# A minibinder against a carboxymuconolactone decarboxylase-like domain

A tryptophan, flanked in space by phenylalanine, methionine and leucine side chains, marks the site on this target, a carboxymuconolactone decarboxylase-like domain-containing protein. A helical minibinder of 69 residues lies against it. All structures and effects described here are predictions from a model, plausible but untested by experiment.

Target: MTTRINHFQAAPALAKALSEASIASHKSSLDPTIRNLIEIRVSQLNGCAFCLDMHVKQAKLKDERELRIHHLPIWRESPLFSAKEKAALALAEALTRISEHGVGDELYRAMQEHFSETELSELTFAIALINTWNRLQILSRMTPGALDAAQGLDRANLH

Starting binder: SLEDLVREFAEDNDADEDETDDLIEVAANQLRYLRDEDGRSPEEVLGEDVSPEEEVEVKQAMYFYLMFQ

Folding the sequences together gives this model.
Amino acid sequence: MTTRINHFQAAPALAKALSEASIASHKSSLDPTIRNLIEIRVSQLNGCAFCLDMHVKQAKLKDERELRIHHLPIWRESPLFSAKEKAALALAEALTRISEHGVGDELYRAMQEHFSETELSELTFAIALINTWNRLQILSRMTPGALDAAQGLDRANLH
Amino acid sequence: SLEDLVREFAEDNDADEDETDDLIEVAANQLRYLRDEDGRSPEEVLGEDVSPEEEVEVKQAMYFYLMFQ
Repeated sequence: MTTRINHFQAAPALAKALSEASIASHKSSLDPTIRNLIEIRVSQLNGCAFCLDMHVKQAKLKDERELRIHHLPIWRESPLFSAKEKAALALAEALTRISEHGVGDELYRAMQEHFSETELSELTFAIALINTWNRLQILSRMTPGALDAAQGLDRANLH
Repeated sequence: SLEDLVREFAEDNDADEDETDDLIEVAANQLRYLRDEDGRSPEEVLGEDVSPEEEVEVKQAMYFYLMFQ
């Protein structure tokens, strides 16, 4: 539960609209493994405890290697990610810390080497959406694990 | 009833039969958690009335299921 404002109670029309956009993103053709990595990495960068807790548990239940999750903060040095996964992580960091360097032509060309126009757009939406949810949940101080019972996340055995 | 809430939500979100079954479980688990009634079966809570505050929390859980599961 939240210890502050509840966005679904205070602004239900906006919460609904954002949720529908996220449902559409989840149904997109973007590789679900890449989506999970982006969700975890962006949540680490923004410091969202609720989102990080949930997405790590979700990844574990979908058979993500625990060691890959531990390597995410240092993904550039890690041999555990493919070149395509590293491209996605590079974009996620650039779009999360967008005022530092933006998205220059070199990065954009690297994205084109790994993603079709459709996939790149879907990836960009996924990055924007997790950044948005991070902001909402940080403001509300959503309690990590608050949705575990509903989502079956207790099965991840991360306590 | 909780079941009526879930089926209306599922229809509003174009959930298929399997997704609707999952949403019933999600909603029942959330309501039991909110009421500290983990010992009751999900079937026991499906017929119960849901307060406006509980409805908000149950809907949030159902949206998050559709977004991430």

The binder's helix 4 crosses the patch around target W133, while helix 2 meets target A149 and A150. Each step mutates the baseline, the best design so far. Mutations always refer to the binder.

## Helix 4 and its neighbours

The first step is E8D+M67A. Binder E8 has no steady contact, while M67 rests on target S19, S22 and W133. The predicted interface is likely better than the starting one, and both mutations enter the baseline. D8 stays clear of the target. A67 touches target S22 and I23 and keeps the backbone hydrogen bond to H26, and binder Q69 gains one to the backbone of target Q151. A smaller side chain may let the helix end settle differently.

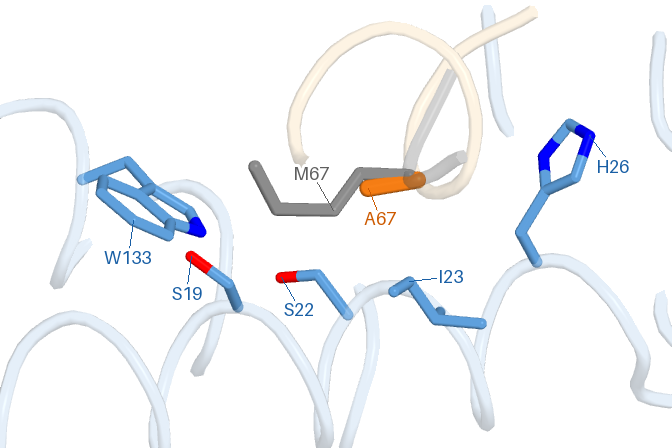
M67A beside target S19, S22, I23, H26 and W133, with the old side chain gray, the new one orange and target residues blue. In every panel, a dashed line is a polar contact in that particular model; the text goes by what most predictions agree on, which may be fewer bonds.

N29D+V56H+L66F alters an amide bonded to the backbone of target A149, a valine on target F8 and Q9, and a leucine on target I23. The model suggests the binder may well bind far less avidly, so the baseline stands. H56 adds a hydrogen bond to the target F8 backbone and F66 still meets I23, but D29 loses its bond. Aspartate cannot donate to a backbone carbonyl as asparagine can, which may contribute.

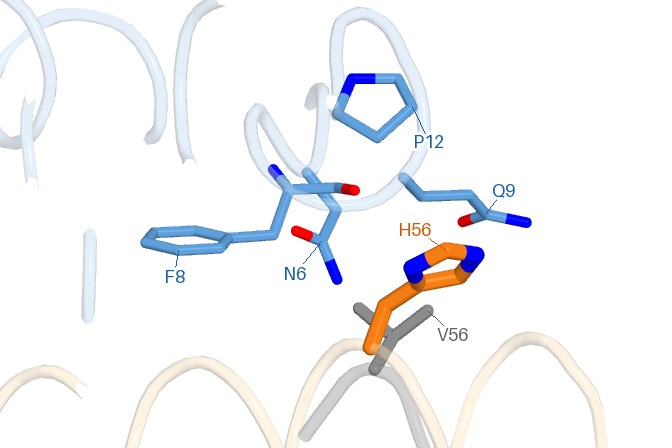
V56H with target N6, F8, Q9 and P12.

In Q30Y+F64H+L66Y, binder Q30 starts on target A150, L66 on I23, and F64 among F8, F50, M54, W133 and L147. Predicted affinity is seemingly far lower, and the variant is dropped. The model finds no reliable placement for it. A polar histidine in that oily pocket is a plausible cause, though either tyrosine could share the blame.

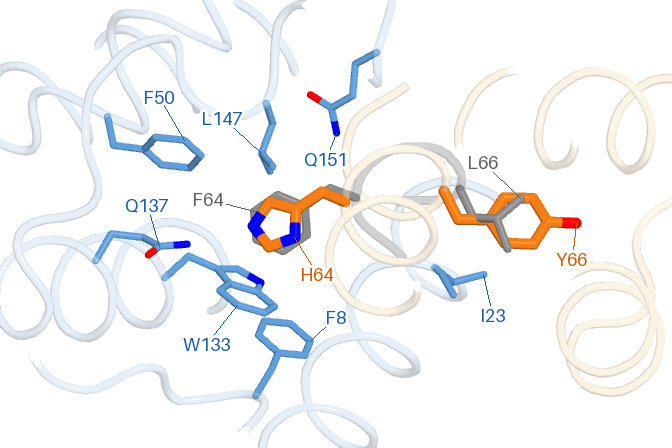
F64H and L66Y near target F8, I23, F50, W133 and L147.

Y65E+L66K replaces a tyrosine that grazes target Q151 and the leucine on target I23. Against the baseline, it ranks lower for predicted binding and is set aside. E65 remains marginal. K66 still reaches I23 but brings its positive charge near target K27, where repulsion is likely.

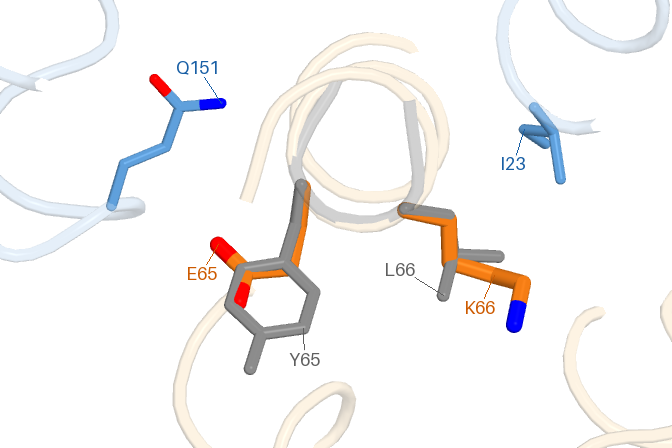
L66K and Y65E with target I23 and Q151.

N29D+L66I revisits the hydrogen bond to target A149 and the contact with target I23. The modelled interface is likely much worse, and the baseline is unchanged. D29 again loses the bond. I66 keeps its contact, but neighbouring A67 loses target I23 and H26. Both large losses involving N29D cast suspicion on it, although each also changes position 66.

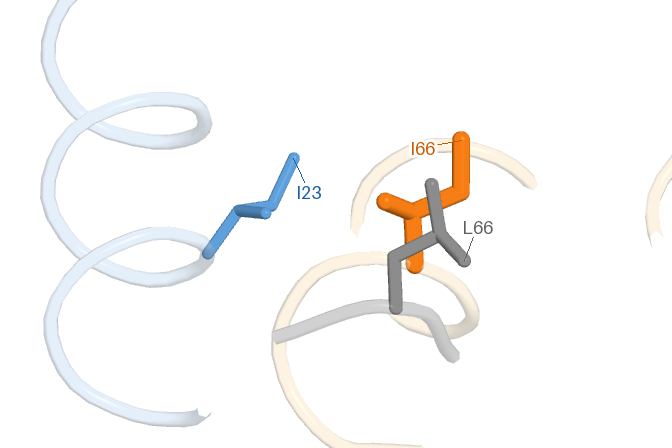
L66I against target I23.

V26E+Y63W changes a valine on target A150 and a tyrosine on target S19 and I23. The binder is predicted to hold the target much less avidly, so neither is kept. Yet E26 extends to target Q151, and W63 spreads over target F8, K16, S19, E20 and I23. These broader contacts do not explain the loss.

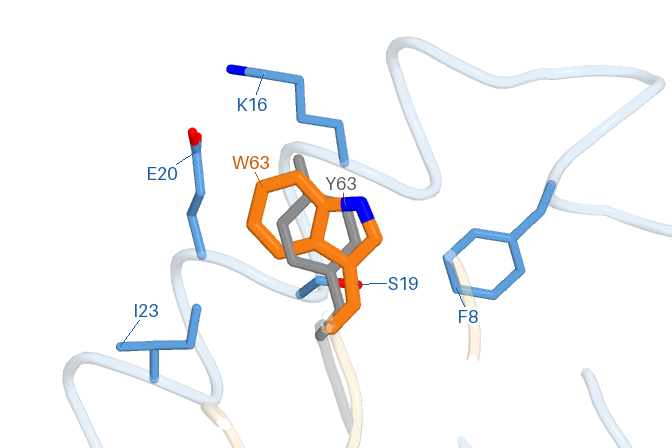
Y63W among target F8, K16, S19, E20 and I23.

## The target's termini and the aromatic pocket

Q30M+E57N involves a glutamine on target A150 and a glutamate hydrogen-bonded to target N6. Computed affinity appears higher, and the pair joins the baseline. M30 reaches target M1 and L147 as well as A150, while N57 keeps the bond and also touches M1. A flexible nonpolar chain and a neutral amide probably suit this largely uncharged surface, though their shares cannot be separated.

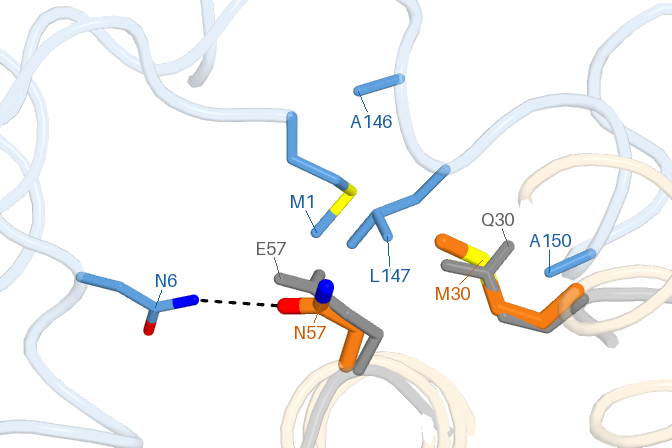
Q30M and E57N with target M1, N6, L147 and A150.

F64W+L66M substitutes the phenylalanine in the target's W133 pocket and the leucine on target I23. It ranks below the baseline for predicted binding and is discarded. M66 retains I23, while W64 gains target Q137 but gives up F8. The larger ring may fit the pocket less well.

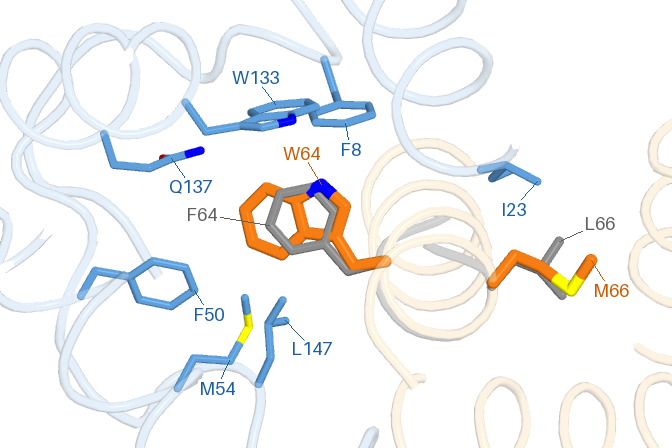
F64W and L66M with target F8, I23, F50, M54, W133 and Q137.

Y63E+F64E changes the tyrosine now lying on target F8, K16 and S19, together with the pocket phenylalanine. The predicted interface is likely far poorer, and the baseline stays. No convincing bound arrangement emerges. Removing two rings and offering carboxylates to a hydrophobic surface probably costs both packing and hydration.

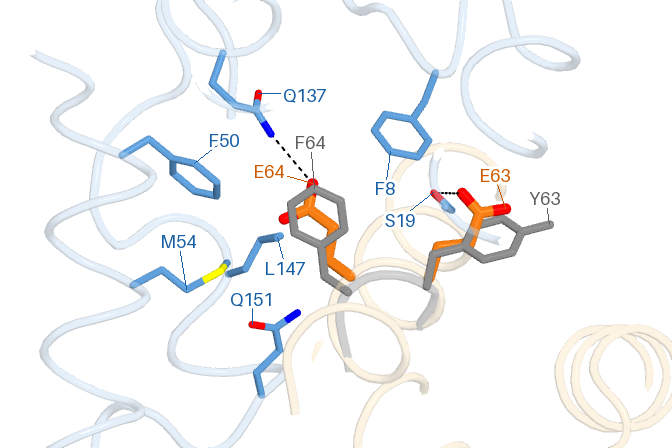
F64E and Y63E near target F8, S19, F50, M54 and L147.

Y63F+F68D pairs that same tyrosine with binder F68, which lies on target M54, H55 and W133. In the model, the binder may well bind less avidly, and the pair is left behind. F63 preserves the tyrosine's contacts. D68 trades the ring's partners for target Q58 and a salt bridge with K62, which seemingly cannot repay the lost packing.

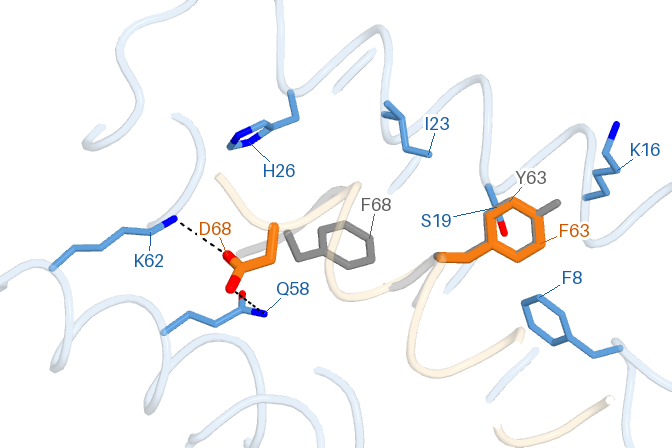
F68D and Y63F with target F8, K16, S19, Q58 and K62.

## The flanking helices

In N13E+V26S+Y33V, binder N13 skims target E20 and I23, V26 rests on target A150, and Y33 on A149. Predicted affinity is seemingly higher, and all three are carried forward. E13 and neighbouring D12 form salt bridges with target K16, although both approach the like charge of E20. S26 hydrogen-bonds to the target A150 backbone, while V33 is almost out of contact. The new polar pairings may outweigh the reduced packing.

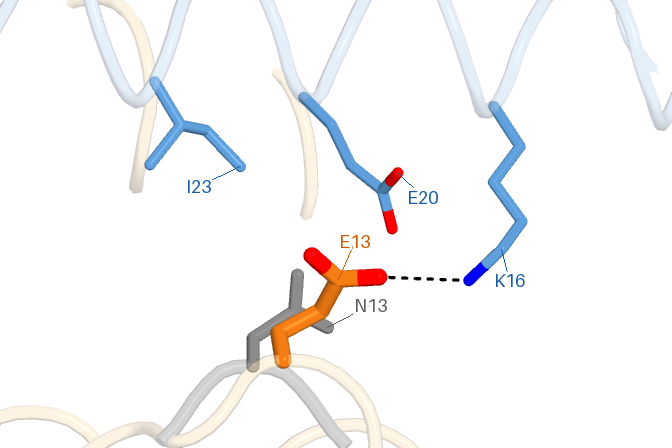
N13E with target K16, E20 and I23.

## The binder's C-terminal end and its surroundings

F64D+F68Y alters the pocket ring and the ring on target M54 and H55. It ranks beneath the new baseline in predicted binding and is not retained. Y68 keeps its partners and adds target Q58, but D64 touches only L147. The vacated pocket is the likelier cause.

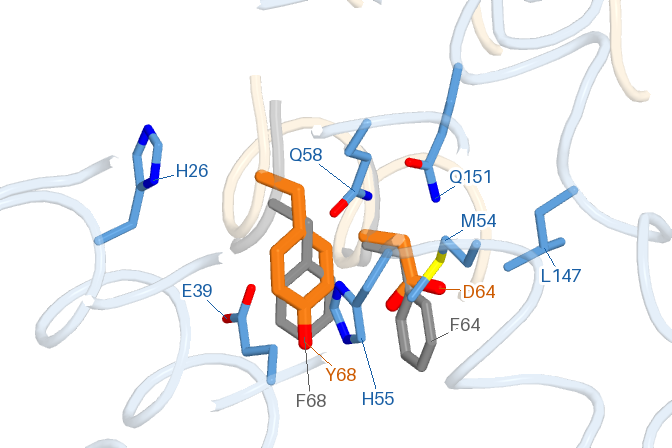
F68Y and F64D with target M54, H55, Q58 and L147.

Q60W+F68N+Q69L changes a glutamine on target F8, the ring on target M54 and H55, and the terminal glutamine bonded to target Q151. The modelled interface is likely worse, leaving the baseline in place. W60 adds target M1, N6 and M142, but N68 touches only Q58, and L69 exchanges Q151 for a backbone bond to target H26. The losses at the tip may dominate.

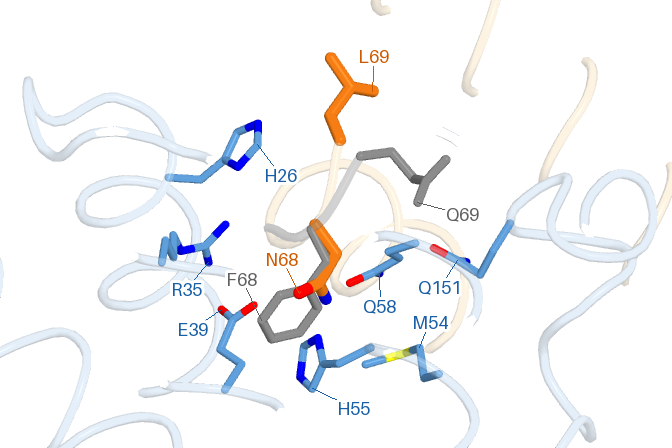
F68N and Q69L with target H26, M54, H55, Q58 and Q151.

M30V+Q69T shortens the side chains on target A150 and Q151, respectively. The binder is expected to bind less avidly, so both are dropped. V30 keeps A150, while the T69 backbone bonds to target H26. Binder A61 and Y65 lose their backbone bonds to target Q151 as F64 gains one, suggesting a less favorable seating of the helix.

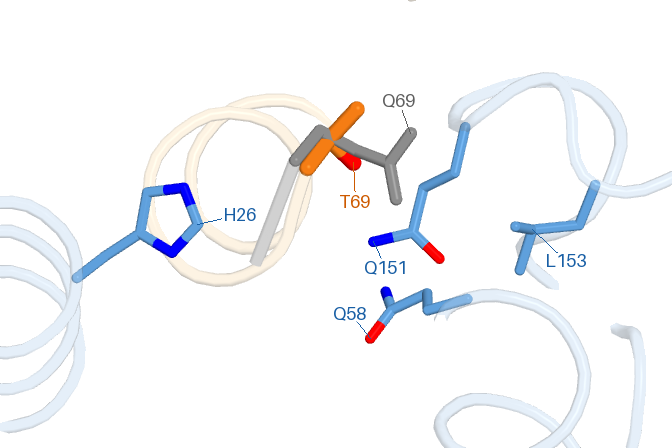
Q69T with target H26, Q58, Q151 and L153.

V33L+Q60V+Q69N alters a valine at the edge of target A149 and the glutamines on target F8 and Q151. Computed affinity seems lower, and the baseline holds. L33 only brushes target A146, V60 adds L147, and N69 bonds to target H26 and Q151. The contacts offer no clear explanation.

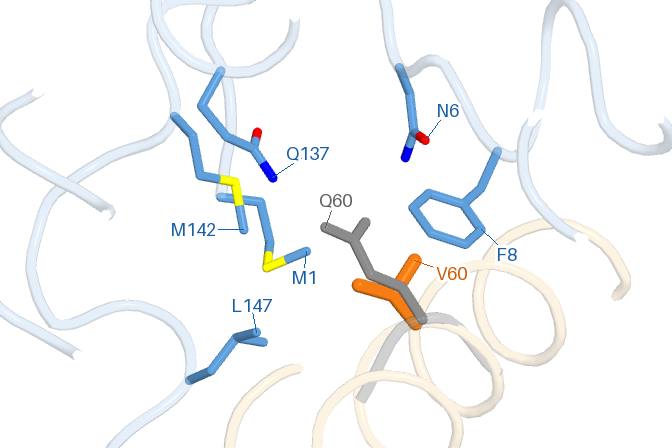
Q60V with target M1, N6, F8, M142 and L147.

L34Y+F68N replaces a leucine in slight contact with target M1 and the ring on target M54 and H55. It ranks lower for predicted binding and is set aside. Y34 finds no steady partner, and N68 again meets only target Q58, pointing to the missing ring as the probable cost.

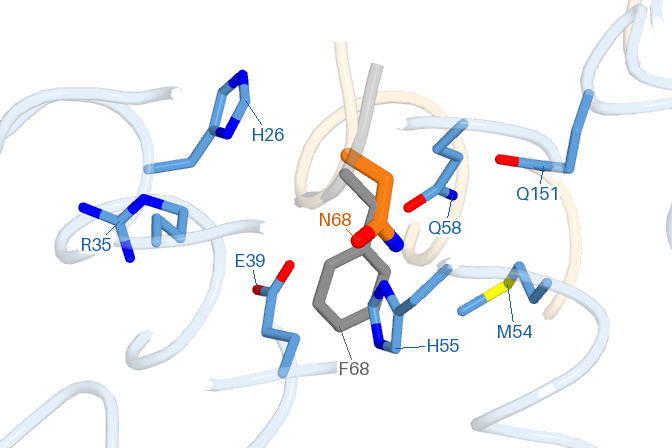
F68N with target M54, H55 and Q58.

A67K+Q69A changes the alanine on target S22 and I23 and the glutamine on target Q151. The predicted interface is likely much worse, and neither is kept. K67 loses I23, while A69 lets go of Q151 and only skims target H26. A long, charged chain may crowd position 67 just as the terminal anchor disappears.

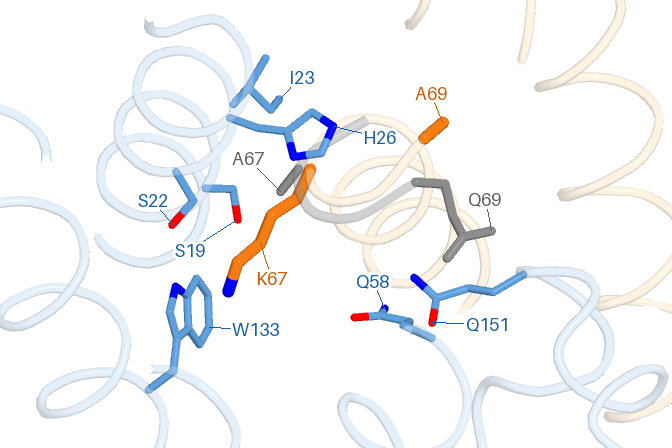
A67K and Q69A with target S22, I23, H26, W133 and Q151.

## What the target favors

The best design carries E8D+N13E+V26S+Q30M+Y33V+E57N+M67A. Its interface is confidently modelled, and its predicted binding is far better than that of the start.

Final binder: SLEDLVRDFAEDEDADEDETDDLIESAANMLRVLRDEDGRSPEEVLGEDVSPEEEVNVKQAMYFYLAFQ

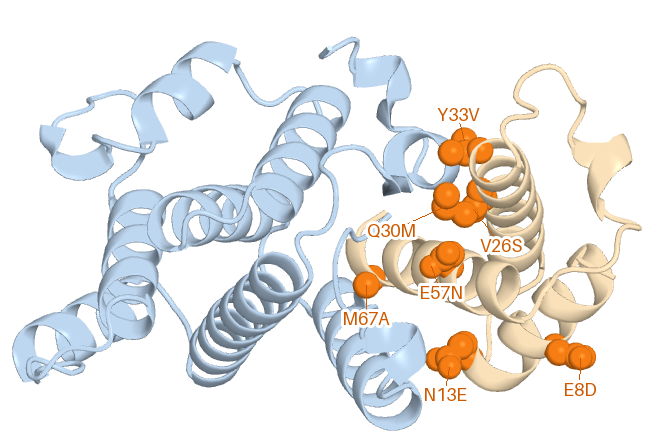
The final complex, with the target pale blue, the binder pale orange and side chains that differ from the start as orange spheres.

No mutation was tested alone, so these preferences are inferences. The predictions favor a nonpolar core on binder helix 4: phenylalanine at 64 in the target's W133 pocket, an aromatic ring at 68 on target M54 and H55, tyrosine at 63, leucine at 66 on target I23, and a small residue at 67.

Around that core, they favor hydrogen bonds from binder S26 and N29 to the backbone of target A150 and A149, from N57 to target N6, and from Q69 to target Q151. Methionine suits position 30, and acidic residues at 12 and 13 can pair with target K16.

They disfavor polar, charged or larger residues at 64, small polar residues at 68, aspartate at 29, lysine at 66 or 67, and replacement of Q69. Wider contact from a bigger side chain is not by itself a sign of stronger predicted binding.